The target is a DUF1311 domain-containing protein from Xanthomonadaceae.

Target sequence: MKSFTTLLLLLAGAAHADDHWCDLPRAHPLDAAMAVAMEASGGVTVDMHDAQGVAFDGWDAELNRLYRNVMQQFGDGVRAITLRDAQRAWLAWDRAETRSDLAQQAEGGSSGPLMVTALATQRRRARACTLHDMQGEP

Starting nanobody, numbered sequentially along the chain: QVQLQESGGGLVQAGGSLRLSCVASGRDLRNNLMVWFRQAPGKERKFVAAILNGGSSYAESVKGRFTISRDNAKNTVHLQMNSLKPEDTAVYYCHSYSFEDGEEYWGKGTQVTVSS

Backbone model:
């Protein structure tokens, strides 16, 4: 059974070379770098957590970059005001999801390990895609 | 245009130490993802270490021997390599992903040769 590989792919959220972020034709550089870093960790848990921490920080930074770009494109209009409200609500939701994930990890006897950092990274990666798609809006 | 330049490579005996530097020129790349890769002759490029903010990640084969660090004032990333082995012989490349412009940058590489 290939449980190490399967678990890593599930926790990394489909960071396969064939399933590129936001359906773009090329892999996102963060995904490419983190896939090789996770593989190079050799399955050692503490080294995988280190790579996951870098991935979290990377997708958090990327999310903020894309948010700034969209806000700059939207200027001072209603789109910017409502997006700011939406992003604030997203952050509150993300914090609540993290608290829920931590509680489940602490109390759970679930069949697979719950990776709180990996889930938070996936939420950022998904929100970044939404913001990326907004950059092309007239 | 941002350019990355590696330095500090050379020939060293097994057990020795080297310190690689990657200097970024152009716009400030501090707080960006910085990665060291290495490529042995005839082999694929392999991950060595990454640094972003205060966090770092290492390949298992180098953990405990190599240390990645950043000097934000000099726009420089270092790789301190201790207890070097012949298996560490490779061209070492500096790589960056910029959260300012969304672009990747690569250095030209520096040769590290570890003799037995």
């Amino acid at each position: 059974m290939k449980s190490f590989t399967t678990l890593l792919l599930l926790l990394a959220g489909a960071a396969h070379a064939d399933d590129h972020w936001c359906d773009l034709p090329r892999a996102h550089p963060l995904d490419a770098a983190m896939a090789v870093a996770m593989e190079a960790s050799g399955g050692v848990t503490v080294d995988m957590h280190d790579a996951q921490g870098v991935a979290f920080d990377g997708w958090d930074a990327e999310l903020n970059r894309l948010y700034r770009n969209v806000m700059q494109q939207f200027g001072d209009g209603v789109r910017a005001i409502t997006l700011r409200d939406a992003q604030r609500a997203w952050l509150a939701w993300d914090r609540a999801e993290t608290r829920s994930d931590l509680a489940q990890q602490a109390e759970g006897g679930s069949s697979g390990p719950l990776m709180v950092t990996a889930l938070a990274t996936q939420r950022r990666r998904a929100r970044a895609c939404t913001l990326h798609d907004m950059q092309g809006e007239p | 245009q941002v350019q990355l330049q590696e330095s500090g490579g050379g020939l060293v005996q097994a057990g020795g130490s080297l310190r690689l530097s990657c200097v970024a020129s152009g716009r400030d790349l501090r707080n960006n993802l910085m990665v060291w890769f290495r490529q042995a002759p005839g082999k694929e490029r392999k991950f060595v270490a990454a640094i972003l903010n205060g966090g770092s990640s290492y390949a298992e084969s180098v953990k405990g021997r190599f240390t990645i660090s950043r000097d934000n004032a000099k726009n420089t990333v270092h790789l301190q390599m201790n207890s070097l082995k012949p298996e560490d012989t490779a061209v070492y490349y500096c790589h960056s992903y910029s959260f300012e412009d969304g672009e990747e940058y690569w250095g030209k590489g520096t040769q590290v040769t570890v003799s037995s």

All structures and binding changes described here are computed predictions, not experimental observations.

## Positions 56, 97 and 99

What happens when the nanobody's Ser56 goes to Thr, Tyr97 to Ile and Phe99 to Tyr? The result is a large predicted loss, with no reliable binding pose. In the starting design, our baseline, Tyr97 hydrogen-bonds to the target's His28 and Glu62, while Phe99 rests against its Leu30, Gly58, Ala61 and Glu62. Ile cannot make those side-chain bonds, and Tyr99 brings a hydroxyl to a largely nonpolar patch. Either could matter more than the change at Ser56, which only grazes the target.

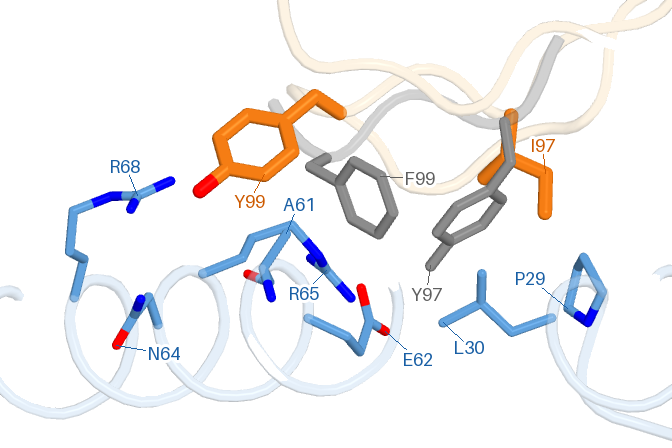
Phe99 to Tyr and Tyr97 to Ile, overlaid on the baseline pose near the target's Leu30 and Glu62, with old side chains gray, new ones orange and target residues blue. Here and below, any dashes link polar atoms that lie close in one sampled model; a bond that most other predictions lack is treated as absent in the text.

## Three positions in CDR3

How about Tyr97 to Ala, Ser98 to Gln and Glu104 to Val? This mutant is predicted to destabilize the complex severely and has no dependable pose. Ala lacks the ring that lay against the target's Pro29 and Leu30, and Val cannot keep Glu104's salt bridge to the target's Arg26. Both are plausible costs, though neither can be separated from the Ser98 mutation.

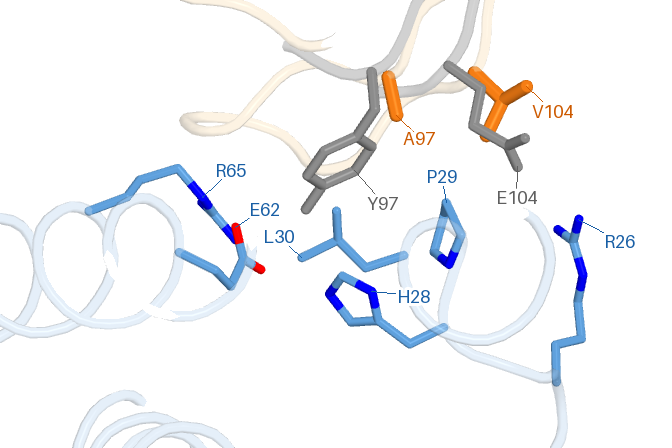
Tyr97 to Ala and Glu104 to Val, superimposed on the baseline pose beside the target's Arg26, His28 and Pro29.

## Arginine at 52

Does Leu52 to Arg, in CDR2, help? It is predicted to diminish binding sharply. Leu52 leans on the target's Asp57, so a salt bridge might seem within reach, but no trustworthy pose emerges. Perhaps this spot needs a nonpolar surface and cannot accommodate a long, charged side chain.

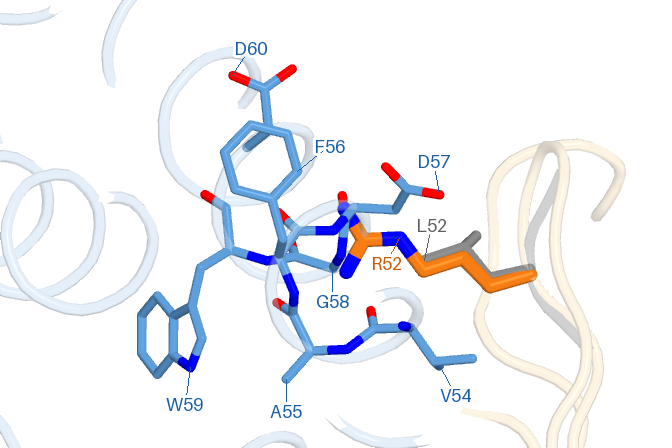
Leu52 to Arg, placed on the baseline pose near the target's Val54, Asp57 and Gly58.

## Positions 57, 97 and 102

What do Ser57 to Gly, Tyr97 to Leu and Gly102 to Ala do together? They give a large predicted loss and leave the pose uncertain. Gly removes the side chain that met the target's Asp50 and Ala51, while Leu keeps hydrophobic bulk at 97 without the hydrogen-bonding hydroxyl. Tyr97 is a recurring suspect, but its replacements have all come with other mutations.

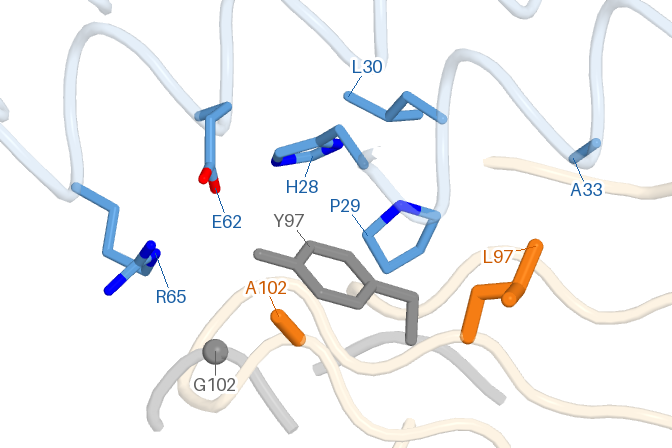
Tyr97 to Leu and Gly102 to Ala, with the target's His28, Leu30, Glu62 and Arg65.

## Phenylalanine at 52

And if Leu52 goes to Phe? That is a predicted gain, and this mutant becomes the baseline. Phe keeps the contact with the target's Asp57 and extends along the helix to Gly58 and Ala61. Those small residues probably leave room for a flat ring, which also suggests that size alone was not the trouble with Arg.

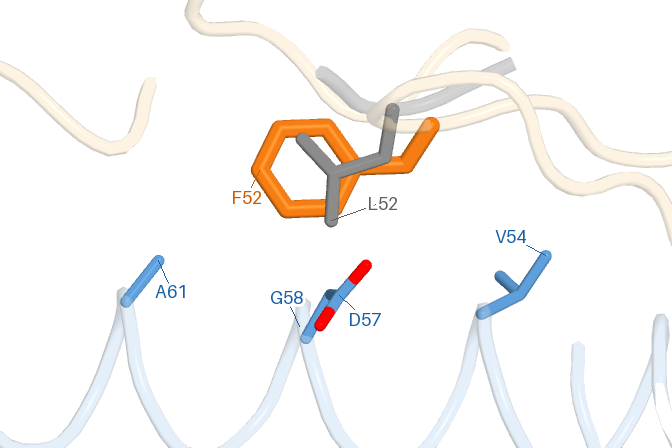
Leu52 to Phe beside the target's Asp57, Gly58 and Ala61.

## Positions 52, 56 and 100

What comes of taking Phe52 back to Leu, along with Ser56 to Ile and Glu100 to Asp? The combination is predicted to stabilize the complex, so all three mutations carry forward. The contacts do not show why. Leu52 gives up the target's Gly58 and Ala61, Ile56 only brushes its Asp50 and Val54, and Asp100 stays at the fringe of its Arg65 and Arg68.

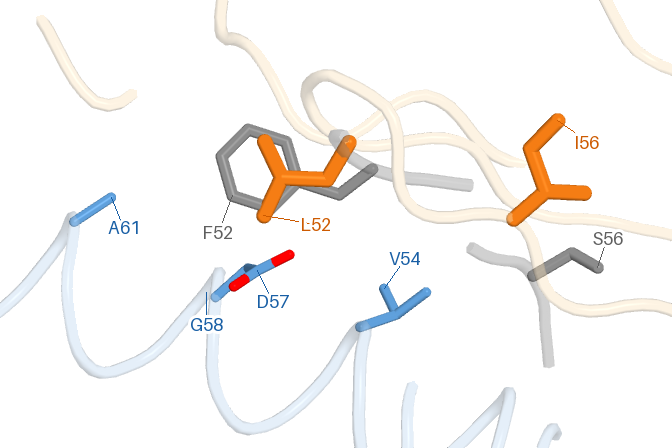
Phe52 to Leu and Ser56 to Ile, near the target's Val54, Asp57, Gly58 and Ala61.

## Serine at 56

What if Ile56 alone returns to Ser? A large predicted loss follows. Either side chain makes only glancing contact, but the nanobody's framework loosens: Phe37 loses the target's Val36, Phe47 loses its Ala40, and Lys63 loses a salt bridge to its Asp50. Ile56 therefore matters in this baseline, possibly because its branched side chain steadies CDR2 and the way the nanobody sits.

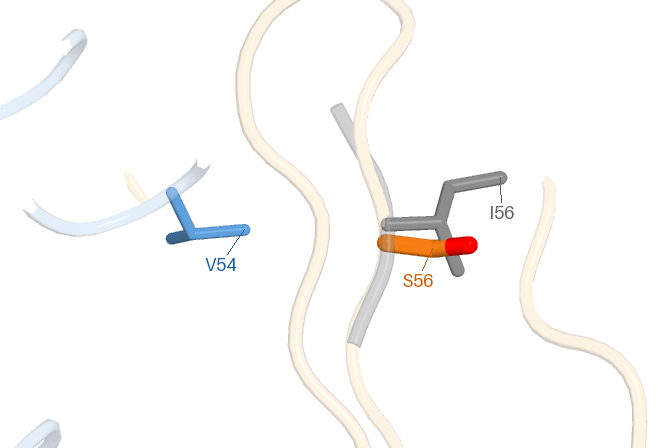
Ile56 to Ser next to the target's Val54.

## Glutamate at 102

How does Gly102 to Glu fare? It is predicted to diminish binding greatly, and no convincing pose remains. Gly102 lies just within reach of the target's Arg65, yet the opposite charge brings no predicted benefit. The CDR3 turn may depend on glycine's backbone freedom, or there may be no room for a side chain.

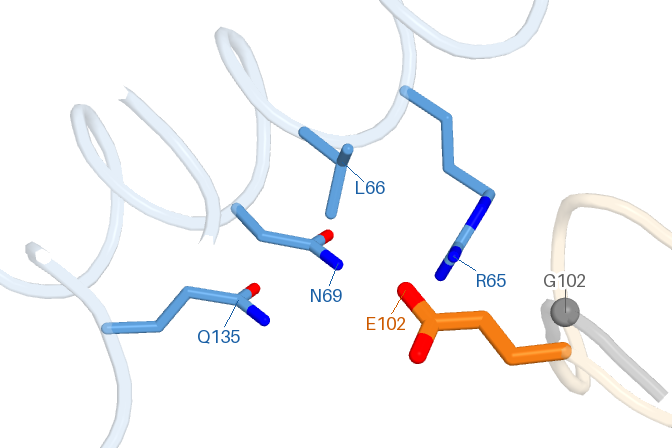
Gly102 to Glu, overlaid on the baseline pose near the target's Arg65, Leu66 and Asn69.

## Phenylalanine at 57

What does Ser57 to Phe bring? It is predicted to destabilize the complex, so Ser stays. The ring keeps the target's Asp50 and Ala51 and also reaches its Ala37, Ser41 and Asp47, but the nanobody's Lys63 no longer nestles against that Asp47. A bulky hydrophobic group may crowd this acidic patch, costing more than the added contact returns.

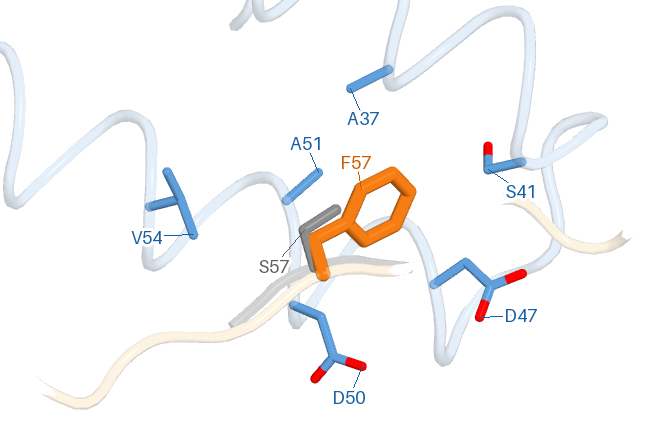
Ser57 to Phe among the target's Ala37, Ser41, Asp47, Asp50 and Ala51.

## Three positions in CDR2

What is the effect of Leu52 to Val, Ile56 to Ser and Ser57 to Gly? The predicted loss is large, and the pose cannot be pinned down. Each mutation trims a side chain facing the target's helix between Asp50 and Asp57. Ser56 was already costly alone, so this says little about Val52 or Gly57 individually.

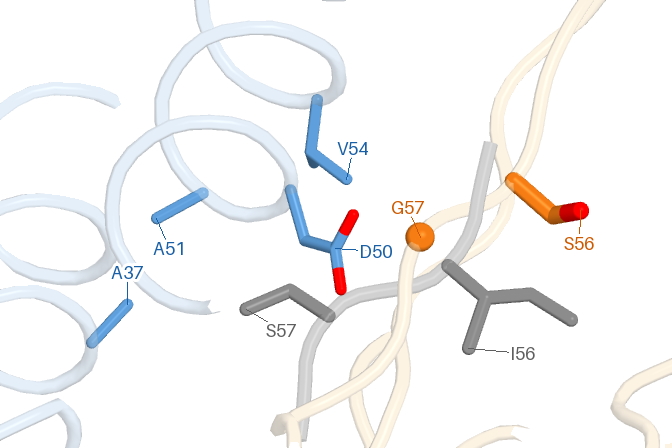
Ser57 to Gly and Ile56 to Ser, with the target's Asp50, Ala51 and Val54.

## Positions 55 and 98

Is anything gained from Gly55 to Leu with Ser98 to Ala? No, the pair is predicted to diminish binding steeply, with no credible pose. Gly55 skims the target's Val54 and Asp57, and Ser98 skims its Arg65. Leu may be too bulky so near the helix, although losing the Ser98 hydroxyl could also unsettle CDR3.

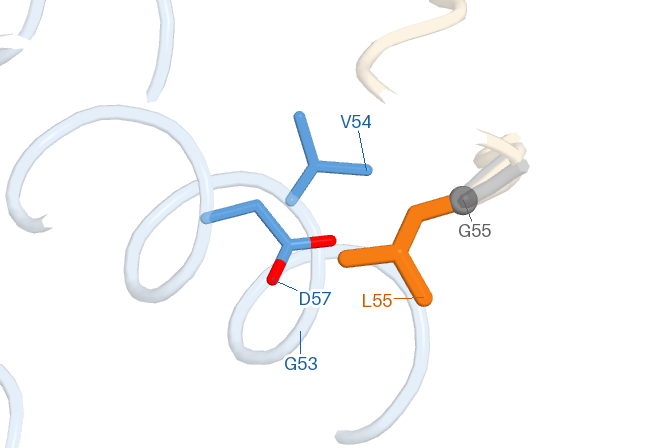
Gly55 to Leu, set onto the baseline pose by the target's Gly53, Val54 and Asp57.

## A mutation in each CDR

Where do Leu33 to Met, Ser57 to Gln and Tyr97 to Lys lead? They produce a large predicted loss and no settled pose. Lys could in principle pair with the target's Glu62, but it lacks the ring that covers His28, Pro29 and Leu30 there. Gln adds bulk at 57, where Phe was unfavorable, and Met alters a marginal contact. Their individual costs are unknown.

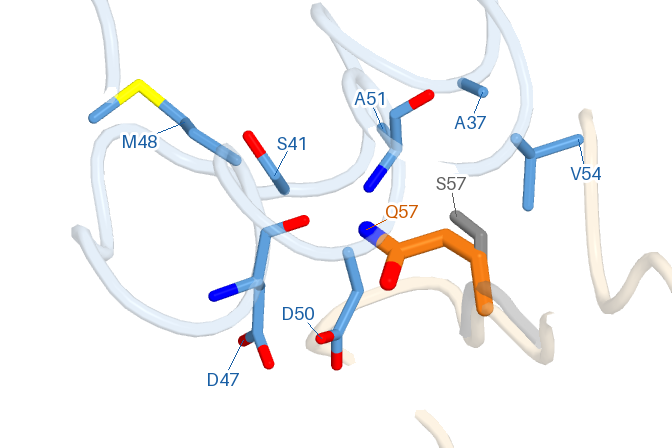
Ser57 to Gln, superimposed on the baseline pose near the target's Asp47, Asp50 and Ala51.

## Positions 34 and 55

What about Met34 to Val with Gly55 to Ser? This mutant is predicted to boost binding and becomes the baseline. Where Gly made only slight contact, Ser55 sits against the target's Val54 and hydrogen-bonds to its Asp57. A small hydroxyl-bearing side chain seems to suit a gap where Leu may not have fitted. Residue 34 has no lasting target contact either way, but Val could contribute from within the nanobody.

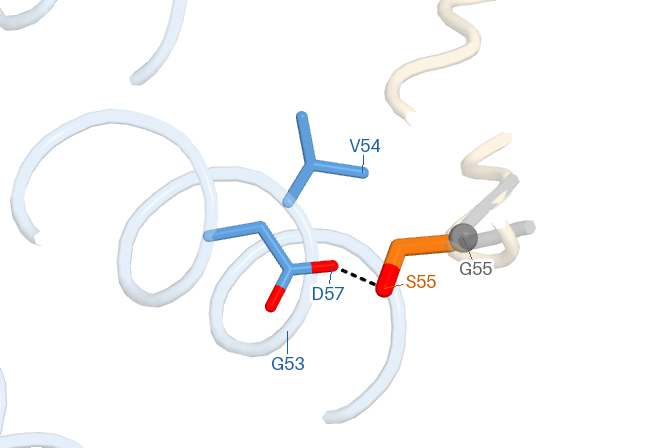
Gly55 to Ser alongside the target's Gly53, Val54 and Asp57.

## Positions 99 and 104

How does the complex respond to Phe99 to Leu and Glu104 to Asn? It is predicted to be strongly destabilized, and its pose becomes unreliable. Leu is still hydrophobic, but may not span the target's Leu30, Gly58, Ala61 and Glu62 as the ring does. Asn also shortens and neutralizes a side chain that rests on the target's Pro29, so the cause may be shared.

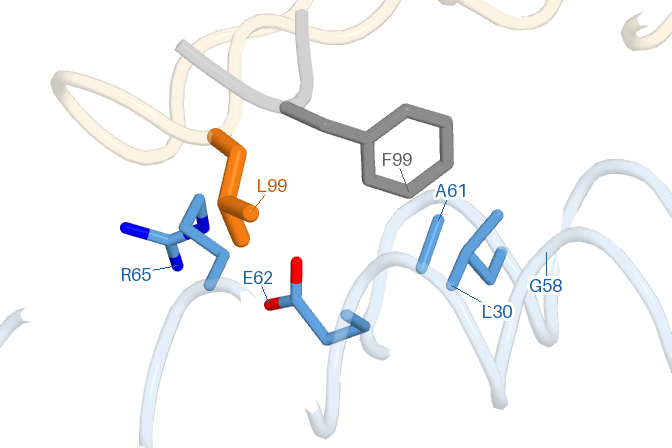
Phe99 to Leu, laid over the baseline pose near the target's Leu30, Gly58, Ala61 and Glu62.

## Positions 29, 56 and 101

Do Leu29 to Ile, Ile56 to Thr and Asp101 to Asn make a difference? They add up to a predicted loss. Residue 29 still has no steady target contact and the others remain peripheral, but Tyr97 slips off the target's Leu30. A cost from polar Thr56 would echo the Ser result, though removing a negative charge near the target's Arg65 could matter too.

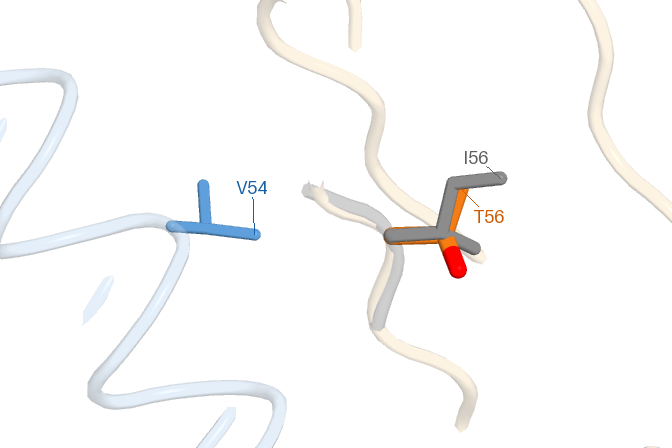
Ile56 to Thr beside the target's Val54.

## What this target wants

The best design carries Met34 to Val, Gly55 to Ser, Ser56 to Ile and Glu100 to Asp, for a large predicted gain over the start and a confidently modelled interface.

Final sequence: QVQLQESGGGLVQAGGSLRLSCVASGRDLRNNLVVWFRQAPGKERKFVAAILNGSISYAESVKGRFTISRDNAKNTVHLQMNSLKPEDTAVYYCHSYSFDDGEEYWGKGTQVTVSS

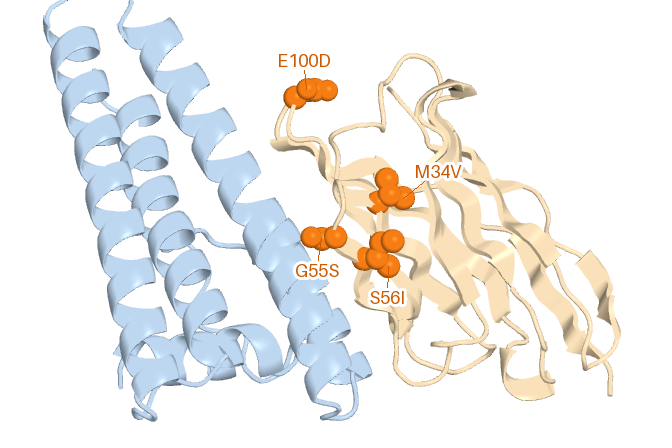
The final complex, with the target pale blue, the nanobody pale orange and the side chains that differ from the start as orange spheres.

The predictions favor keeping both CDR3 rings: Tyr97 to hydrogen-bond with the target's His28 and Glu62, and Phe99 to cover the patch around its Leu30 and Ala61. Every mutant replacing either had a large predicted loss, though always with other mutations present. The framework contacts were never mutated and persist in the best design: Phe37 and Phe47 on the target's Val36 to Ala40 stretch, a backbone hydrogen bond from Glu60 to its Ala40, and Lys63 paired with its Asp47 and Asp50.

In CDR2, the predictions favor hydrophobic Leu or Phe at 52, a small hydrogen-bond donor at 55 facing the target's Asp57, Ile at 56 despite its slight contact, and a compact Ser at 57. They argue against a ring at 57, Ser at 56, and adding Arg at 52 or Glu at 102 just because an opposite charge lies nearby.